The surface this binder covers is made mostly of loops, with a short helical stretch beside them, and it mixes exposed hydrophobic side chains with arginines. It belongs to an NADH:ubiquinone oxidoreductase intermediate-associated protein 30 domain-containing protein from Pseudomonadota. All structures and outcomes here are predictions from a model, and none has been checked by experiment.

Target sequence: MWTKALILTATQTLLLGGVMATAEPFETFETAPETRWSYVADTVMGGVSTGNVQFIREGQTTFARLEGTVSTENNGGFIQFRRALPDAADADAQGLRLRVRGNGQTYFVHLRTTGTRLPWQYYQARFETSGEWREIRIPFAAFERSGRLLRKTVRSEALTSVGIVAYGRDHSAQVDVSEIAFY

Starting binder, a 69-residue minibinder: GYSLEELKDILKELIKQMRAFVKKYPNPKATKIAEDAYKNQEEYLKWNADELRKLIKKLIDQINEQYPQ

Predicted starting complex, target first:
């Protein structure tokens, strides 16, 4: 499992990052994640998608698995899990860092803010998955607003929730997330 | 903050989005709210800024009552 590239990446983070506390994820799924995260499917709006979120430990890694069948029937097309962000992010935070793996499908991060006042309002960015754990970074500038009534860009200090979403087409969903942090 | 012209643009866009949403996720009361707002849109666009701010808030609150988060 040991490779020089993986060790260098971890070493560079610790040696180059400097302060361990400022790089820590706000979500690792270690302690009672079911008290923070809610599973939501399009069935709340009359859709027929099926799925669940499970919280899993494999060795030293804890993670959430969103898994199911997404169907666009009955004007549906999503399954997700989401949590509140009671402390938001610092105003100088640049984006989200996640560790993910999955079944090769595209998935989405949804962000809500104090300005997302309607059921259809969110900011969205997509990410790709493979069978291997990898770190991804999604700058706040890369998130797209769901409609014209929102500010064009995410304000990090106004964040109120984060969600991981399988969305937009008929597909089999399987995505694992082990860490989420601001950067 | 918003100018009168901005509030009119916000109202028009809100009504458009409400109508699209209730077509996708039917709810009889929400549909009535959206269609009544559309029927009265030309009259609302004659209103002053204070009246428009109150109307926009009312429409948002009414829709949220029909679609719990």
């Amino acid at each position: 499992m040991w490779t020089k590239a993986l060790i260098l990446t971890a070493t560079q983070t610790l040696l180059l990052g400097g302060v361990m506390a400022t790089a820590e994820p706000f979500e690792t799924f270690e302690t009672a994640p079911e008290t923070r995260w809610s599973y939501v499917a399009d069935t709340v709006m009359g859709g027929v998608s099926t799925g669940n979120v499970q919280f899993i430990r494999e060795g030293q890694t804890t993670f959430a698995r969103l898994e199911g069948t997404v169907s666009t029937e009955n004007n549906g097309g999503f399954i997700q899990f989401r949590r509140a962000l009671p402390d938001a992010a610092d105003a100088d935070a640049q984006g989200l860092r996640l560790r993910v793996r999955g079944n090769g499908q595209t998935y989405f991060v949804h962000l809500r803010t104090t300005g997302t006042r309607l059921p259809w309002q969110y900011y969205q960015a997509r990410f790709e998955t493979s069978g291997e754990w990898r770190e991804i970074r999604i700058p706040f500038a890369a998130f797209e607003r769901s409609g014209r009534l929102l500010r064009k860009t995410v304000r990090s200090e106004a964040l109120t929730s984060v969600g991981i979403v399988a969305y937009g087409r008929d597909h089999s969903a399987q995505v694992d997330v082990s860490e989420i942090a601001f950067y | 903050g918003y100018s009168l012209e901005e509030l009119k643009d916000i109202l028009k866009e809100l009504i458009k989005q409400m109508r699209a949403f209730v077509k996708k996720y039917p709810n009889p009361k929400a549909t009535k709210i959206a269609e009544d707002a559309y029927k009265n849109q030309e009259e609302y666009l004659k209103w002053n800024a204070d009246e428009l701010r109150k109307l926009i808030k009312k429409l948002i609150d009414q829709i949220n009552e029909q679609y719990p988060q």

At the start, the binder's helix 1 lies against target Met45, Asn75, Trp120, Arg148 and Leu149, while helix 3 and the tail cover the target loop from Arg117 to Trp120. Every swap is in the binder, and each round modifies and is judged against the incumbent, the best design so far.

Problem 1. What does Q17E+Y25V, both in helix 1, do to the starting design?

Solution. It brings a large predicted gain and becomes the incumbent. Glu17 keeps the glutamine's hydrogen bond to target Trp120 and its packing on Trp120 and Leu149. Val25 still touches target Met45 but gives up the tyrosine's contacts with Asn75, and binder Ile63 picks up target Leu118. A negative charge may suit this arginine-rich surface, or the smaller residue may let the binder settle better, but neither swap is tested alone.

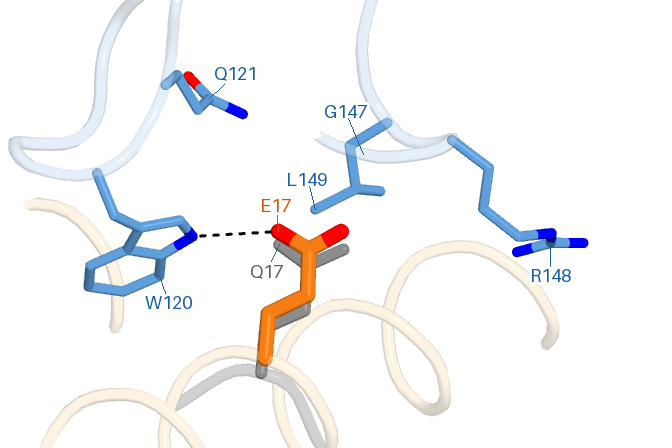
Q17E beside target Trp120, Arg148 and Leu149, with the old side chain gray, the new one orange and target residues blue. These views use one predicted model apiece and draw its polar contacts as dashes; the text follows the consensus of the predictions, so the two can differ.

Problem 2. How does the design respond to E65K, a charge reversal in helix 3?

Solution. The prediction is essentially unchanged, and the incumbent stays. Neither glutamate nor lysine makes a lasting target contact here, which probably explains the tolerance. Binder Ile63 loses touch with target Leu118 at no evident cost.

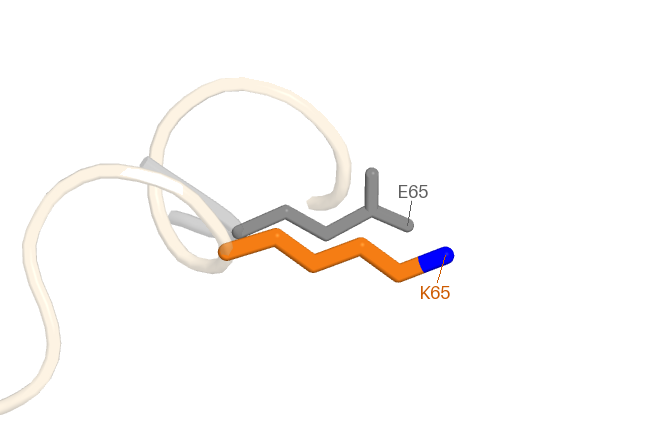
E65K, with no target residue near enough to draw.

Problem 3. E13D+K23R preserves both charges in helix 1. What follows?

Solution. A large predicted loss follows, and the pair is dropped. Like the glutamate, Asp13 forms a salt bridge with target Arg148 and packs on Arg148 and Leu149. Position 23 stays clear of the target, so the contacts do not explain the result. Aspartate's shorter reach and weaker helix preference may contribute.

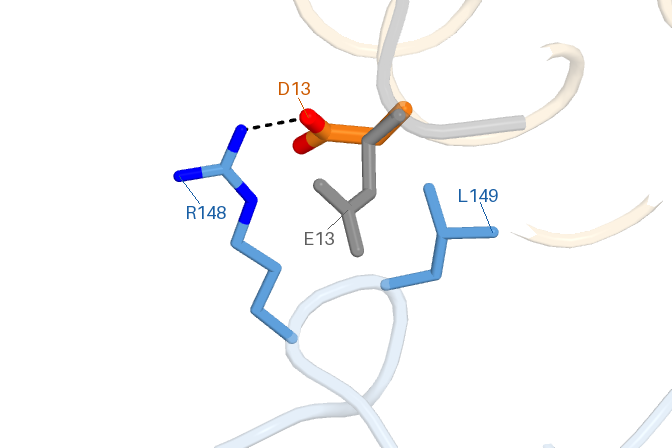
E13D beside target Arg148 and Leu149.

Problem 4. What comes of reversing a charge in helix 3 with K57E?

Solution. This is a predicted gain, and Glu57 joins the incumbent. The lysine had no steady partner, whereas the glutamate forms a salt bridge with target Arg117. The likely benefit is an opposite charge near that arginine in place of a like one.

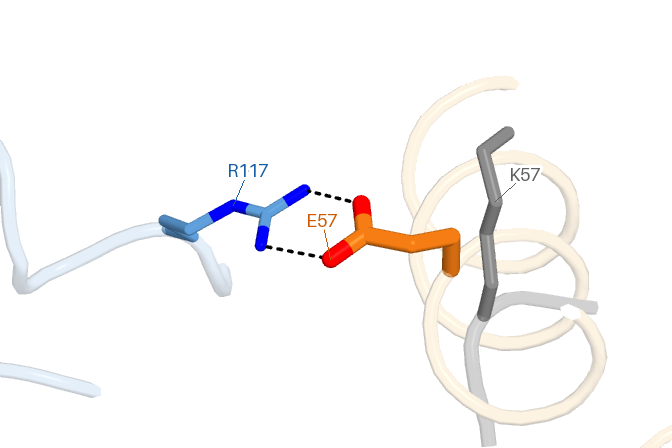
K57E beside target Arg117.

Problem 5. How does helix 3 fare with the hydrophobic pair E57I+N64L?

Solution. The model predicts a large loss, so neither swap is kept. Ile57 cannot form the salt bridge to target Arg117. Leu64 lacks the amide with which asparagine bonded to the Arg117 backbone, and it only grazes target Arg117, Leu118 and Pro119. Binder Asp61 takes up a salt bridge to Arg117, apparently too little to make up for the lost polar pairings.

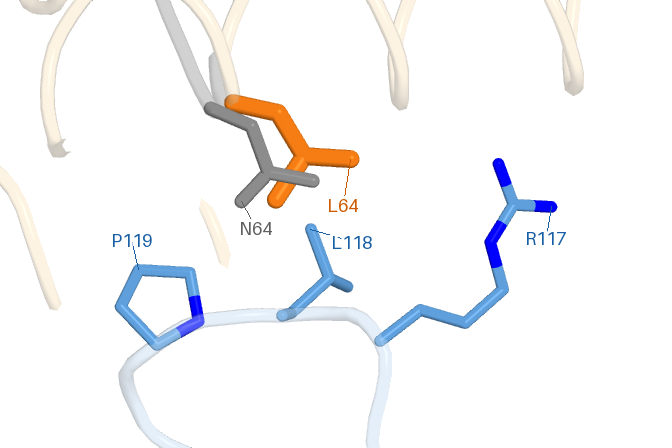
N64L beside target Arg117, Leu118 and Pro119.

Problem 6. What happens when I63Y puts an aromatic ring in helix 3?

Solution. The result is a large predicted loss, and Ile63 stays. The isoleucine rests on target Leu118, Pro119 and Trp120, but the tyrosine keeps only Trp120. Target Arg148 also trades its salt bridge with binder Glu13 for one with Asp9. The long, flat side chain seems to fit this loop poorly and may shift the binder.

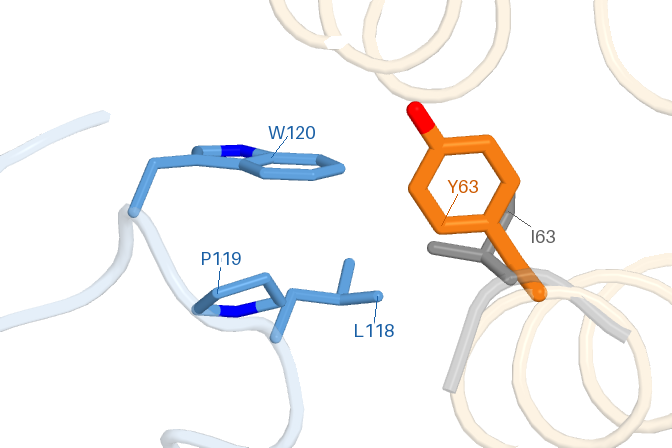
I63Y beside target Leu118, Pro119 and Trp120.

Problem 7. Where does F21I+V25Y, which moves the aromatic ring along helix 1, leave the design?

Solution. It suffers a large predicted loss and is set aside. Phe21 spans target Pro119 and Trp120, while Ile21 reaches only Trp120. Tyr25 adds target Asn75 to its Met45 contact, but binder Glu17 stops packing on Trp120 and Ile63 leaves Leu118. Looser packing around the tryptophan is a plausible cause.

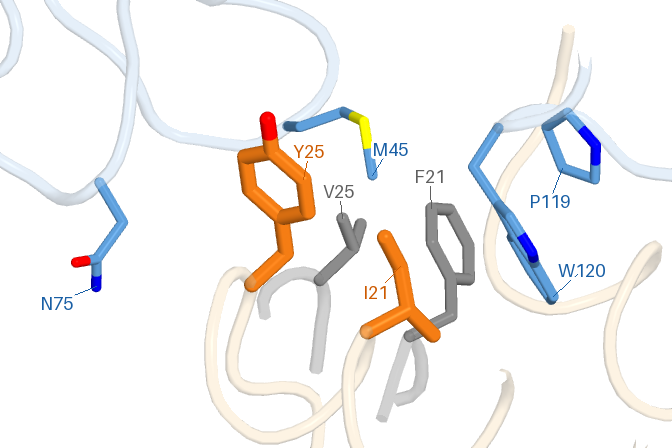
F21I and V25Y beside target Met45, Asn75, Pro119 and Trp120.

Problem 8. What is the effect of D9E+V25Y in helix 1?

Solution. The effect is a predicted loss, and the incumbent holds. Position 9 has no steady target contact with either acid. Tyr25 packs on target Met45 and Asn75 and bonds to the Asn75 backbone, while binder Phe21 gains Met45 and Lys24 gains a backbone hydrogen bond to Asn75. However, the salt bridge from binder Glu13 to target Arg148 disappears. Contacts added at one end of the helix may come at the expense of the other.

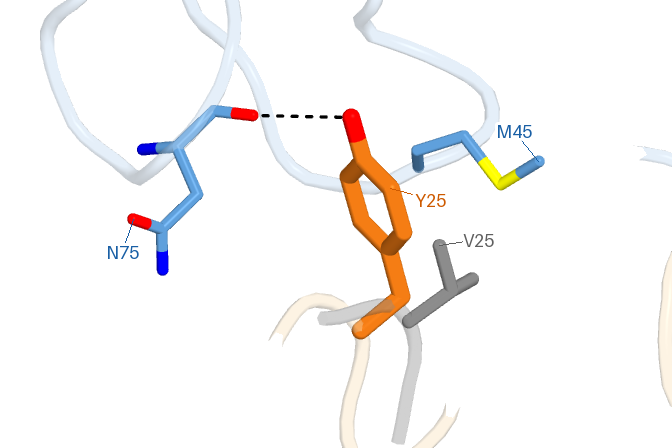
V25Y beside target Met45 and Asn75.

Problem 9. L14A+I63A trims a side chain in each of helices 1 and 3. With what result?

Solution. Trimming gives a large predicted loss and is not carried forward. Leu14 packs on target Leu149, which Ala14 only brushes. Ala63 keeps target Pro119 and Trp120 but falls short of Leu118. The methyl groups probably leave both target leucines poorly covered, and may also weaken the binder's own core.

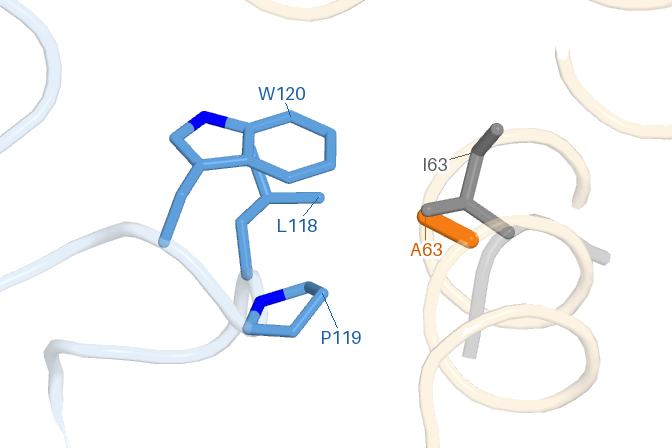
I63A beside target Leu118, Pro119 and Trp120.

Problem 10. What if E13V+E17L makes helix 1 more hydrophobic?

Solution. The predicted loss is large, and both glutamates stay. The model cannot place this variant on the target with confidence, so its contacts are unknown. Valine cannot reproduce the salt bridge from Glu13 to target Arg148, nor leucine the hydrogen bond from Glu17 to target Trp120. Those bonds may help fix the helix in position.

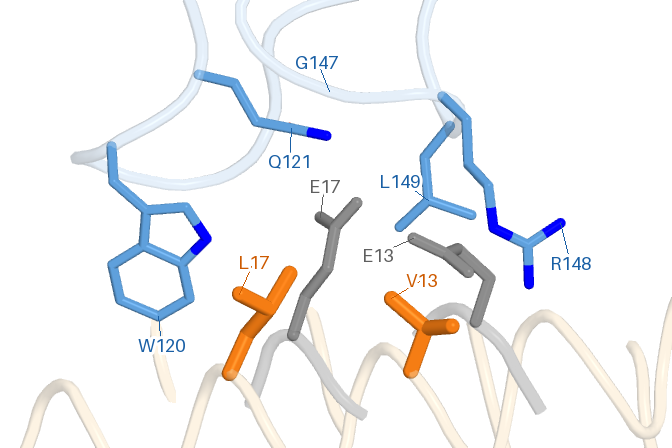
E13V and E17L beside target Trp120, Arg148 and Leu149.

Problem 11. How does E17F+I60Y, adding rings to helices 1 and 3, compare with the incumbent?

Solution. It shows a large predicted loss and is discarded. Again no reliable binding arrangement emerges. Phenylalanine cannot make Glu17's hydrogen bond to target Trp120, and tyrosine may be too bulky where Ile60 lay against target Arg117 and Leu118. Either swap could be responsible.

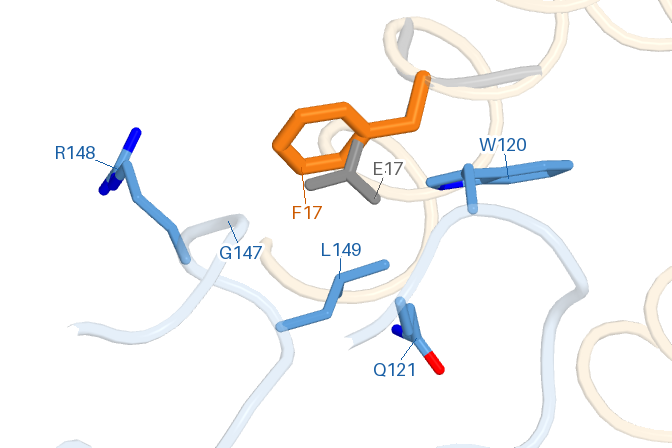
E17F laid onto the incumbent's pose, beside target Trp120, Arg148 and Leu149.

Problem 12. What does K24R do near the end of helix 1?

Solution. There is no appreciable predicted change, so Lys24 remains. The lysine packs on target Met45, whereas the arginine just skims target Asn75 and Trp120. This edge position appears to accept either long, positive side chain.

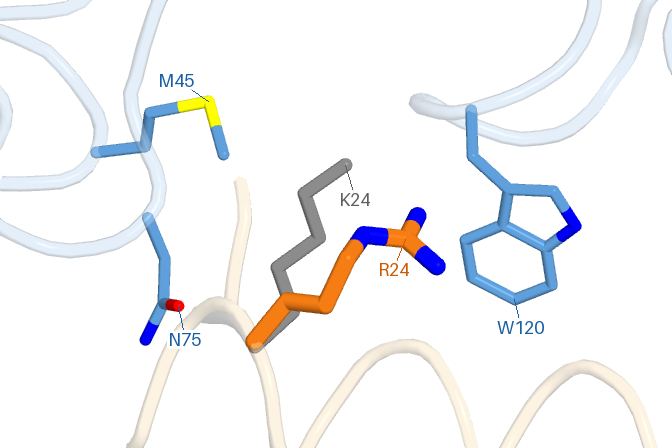
K24R beside target Met45, Asn75 and Trp120.

Problem 13. What is the outcome of E57V in helix 3?

Solution. On its own it causes a large predicted loss, and Glu57 is retained. The salt bridge to target Arg117 goes, and valine finds no steady contact in return. Lysine and isoleucine also failed to engage the target here, which points to the value of the acid. Valine's low helix preference may add to the cost.

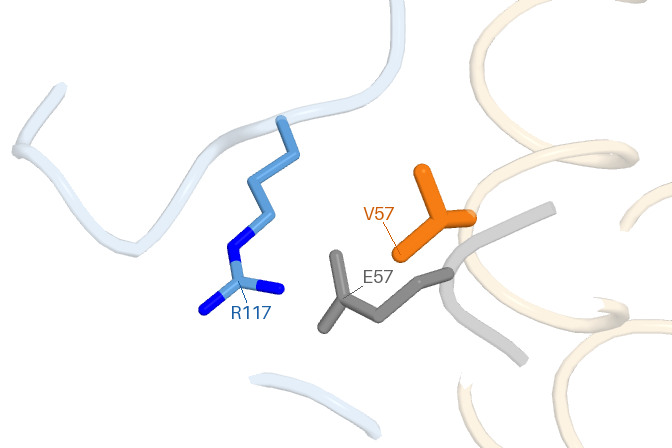
E57V beside target Arg117.

Problem 14. P26K+Q66E alters the loop after helix 1 and the end of helix 3. How does it fare?

Solution. The pair yields a predicted gain and makes a new incumbent. Pro26 had no steady target contact, and Lys26 only lightly meets target Asn75. Position 66 remains unengaged, while binder Phe21 adds packing on target Met45. These small changes do not clearly explain the gain, though replacing proline may let the end of helix 1 adjust.

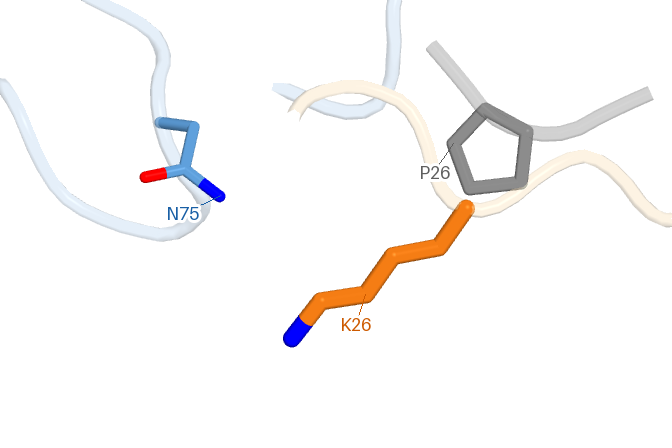
P26K beside target Asn75.

Problem 15. What does F21I+V25L in helix 1 do to this incumbent?

Solution. A large loss is predicted, and the swaps are rejected. Ile21 keeps target Trp120 but loses Phe21's reach to Met45 and Pro119, while Leu25 touches Met45 as valine did. Binder Ile63 leaves target Leu118 and Pro119, and Gln69 leaves Pro119. New packing by binder Lys24 on target Met45, Tyr67 on Trp120 and Pro68 on Val44 does not compensate. Both Ile21 variants lose heavily, suggesting that the ring matters, although each carries a second swap.

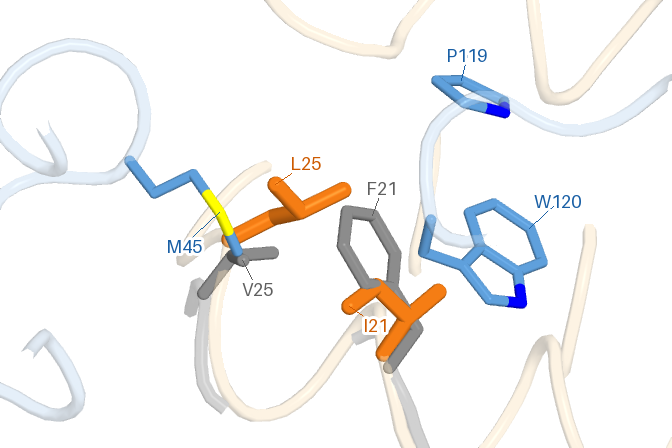
F21I and V25L beside target Met45, Pro119 and Trp120.

The best design overall comes from round 14 and carries Q17E+Y25V+P26K+K57E+Q66E. It is a large predicted gain over the start, with a confidently modelled interface.

Final binder: GYSLEELKDILKELIKEMRAFVKKVKNPKATKIAEDAYKNQEEYLKWNADELRKLIEKLIDQINEEYPQ

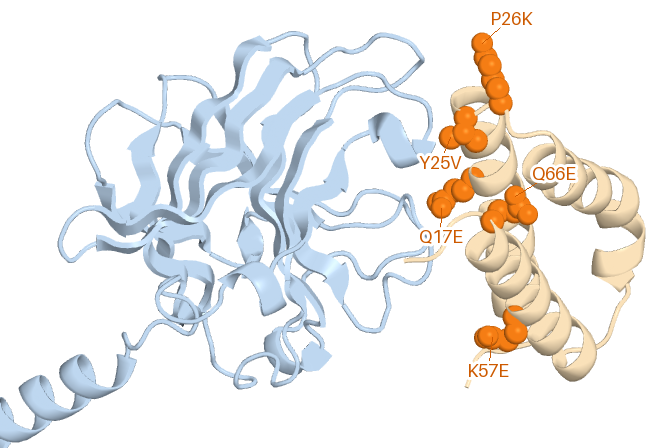
The final complex, with the target pale blue, the binder pale orange and side chains that differ from the start as orange spheres.

For this target, the predictions favor close hydrophobic packing bordered by well-placed polar groups. Binder Met18, Phe21 and Ile63 cover target Trp120, with the aromatic Phe21 extending to Met45 and Pro119. Aliphatic side chains cover the target's leucines, with Ile10 and Leu14 on Leu149 and Ile60 and Ile63 on Leu118. A compact Val25 meets target Met45, and the binder's Tyr67 and Gln69 rest on Pro119.

Among polar groups, the predictions favor glutamates at binder positions 13, 17 and 57, facing target Arg148, Trp120 and Arg117 respectively. Binder Asn64 and Gln69 supply amides that bond to the Arg117 backbone, and Gln69 also bonds to target Arg112. Binder positions 24 and 65 tolerate the swaps tried.

The predictions argue against valine at binder position 57 and tyrosine at 63, each tested alone. On the weaker evidence of paired swaps, they also disfavor hydrophobic replacements at 13, 17 and 64, aspartate at 13, alanine at 14 and 63, isoleucine at 21, and larger side chains at 25 and 60.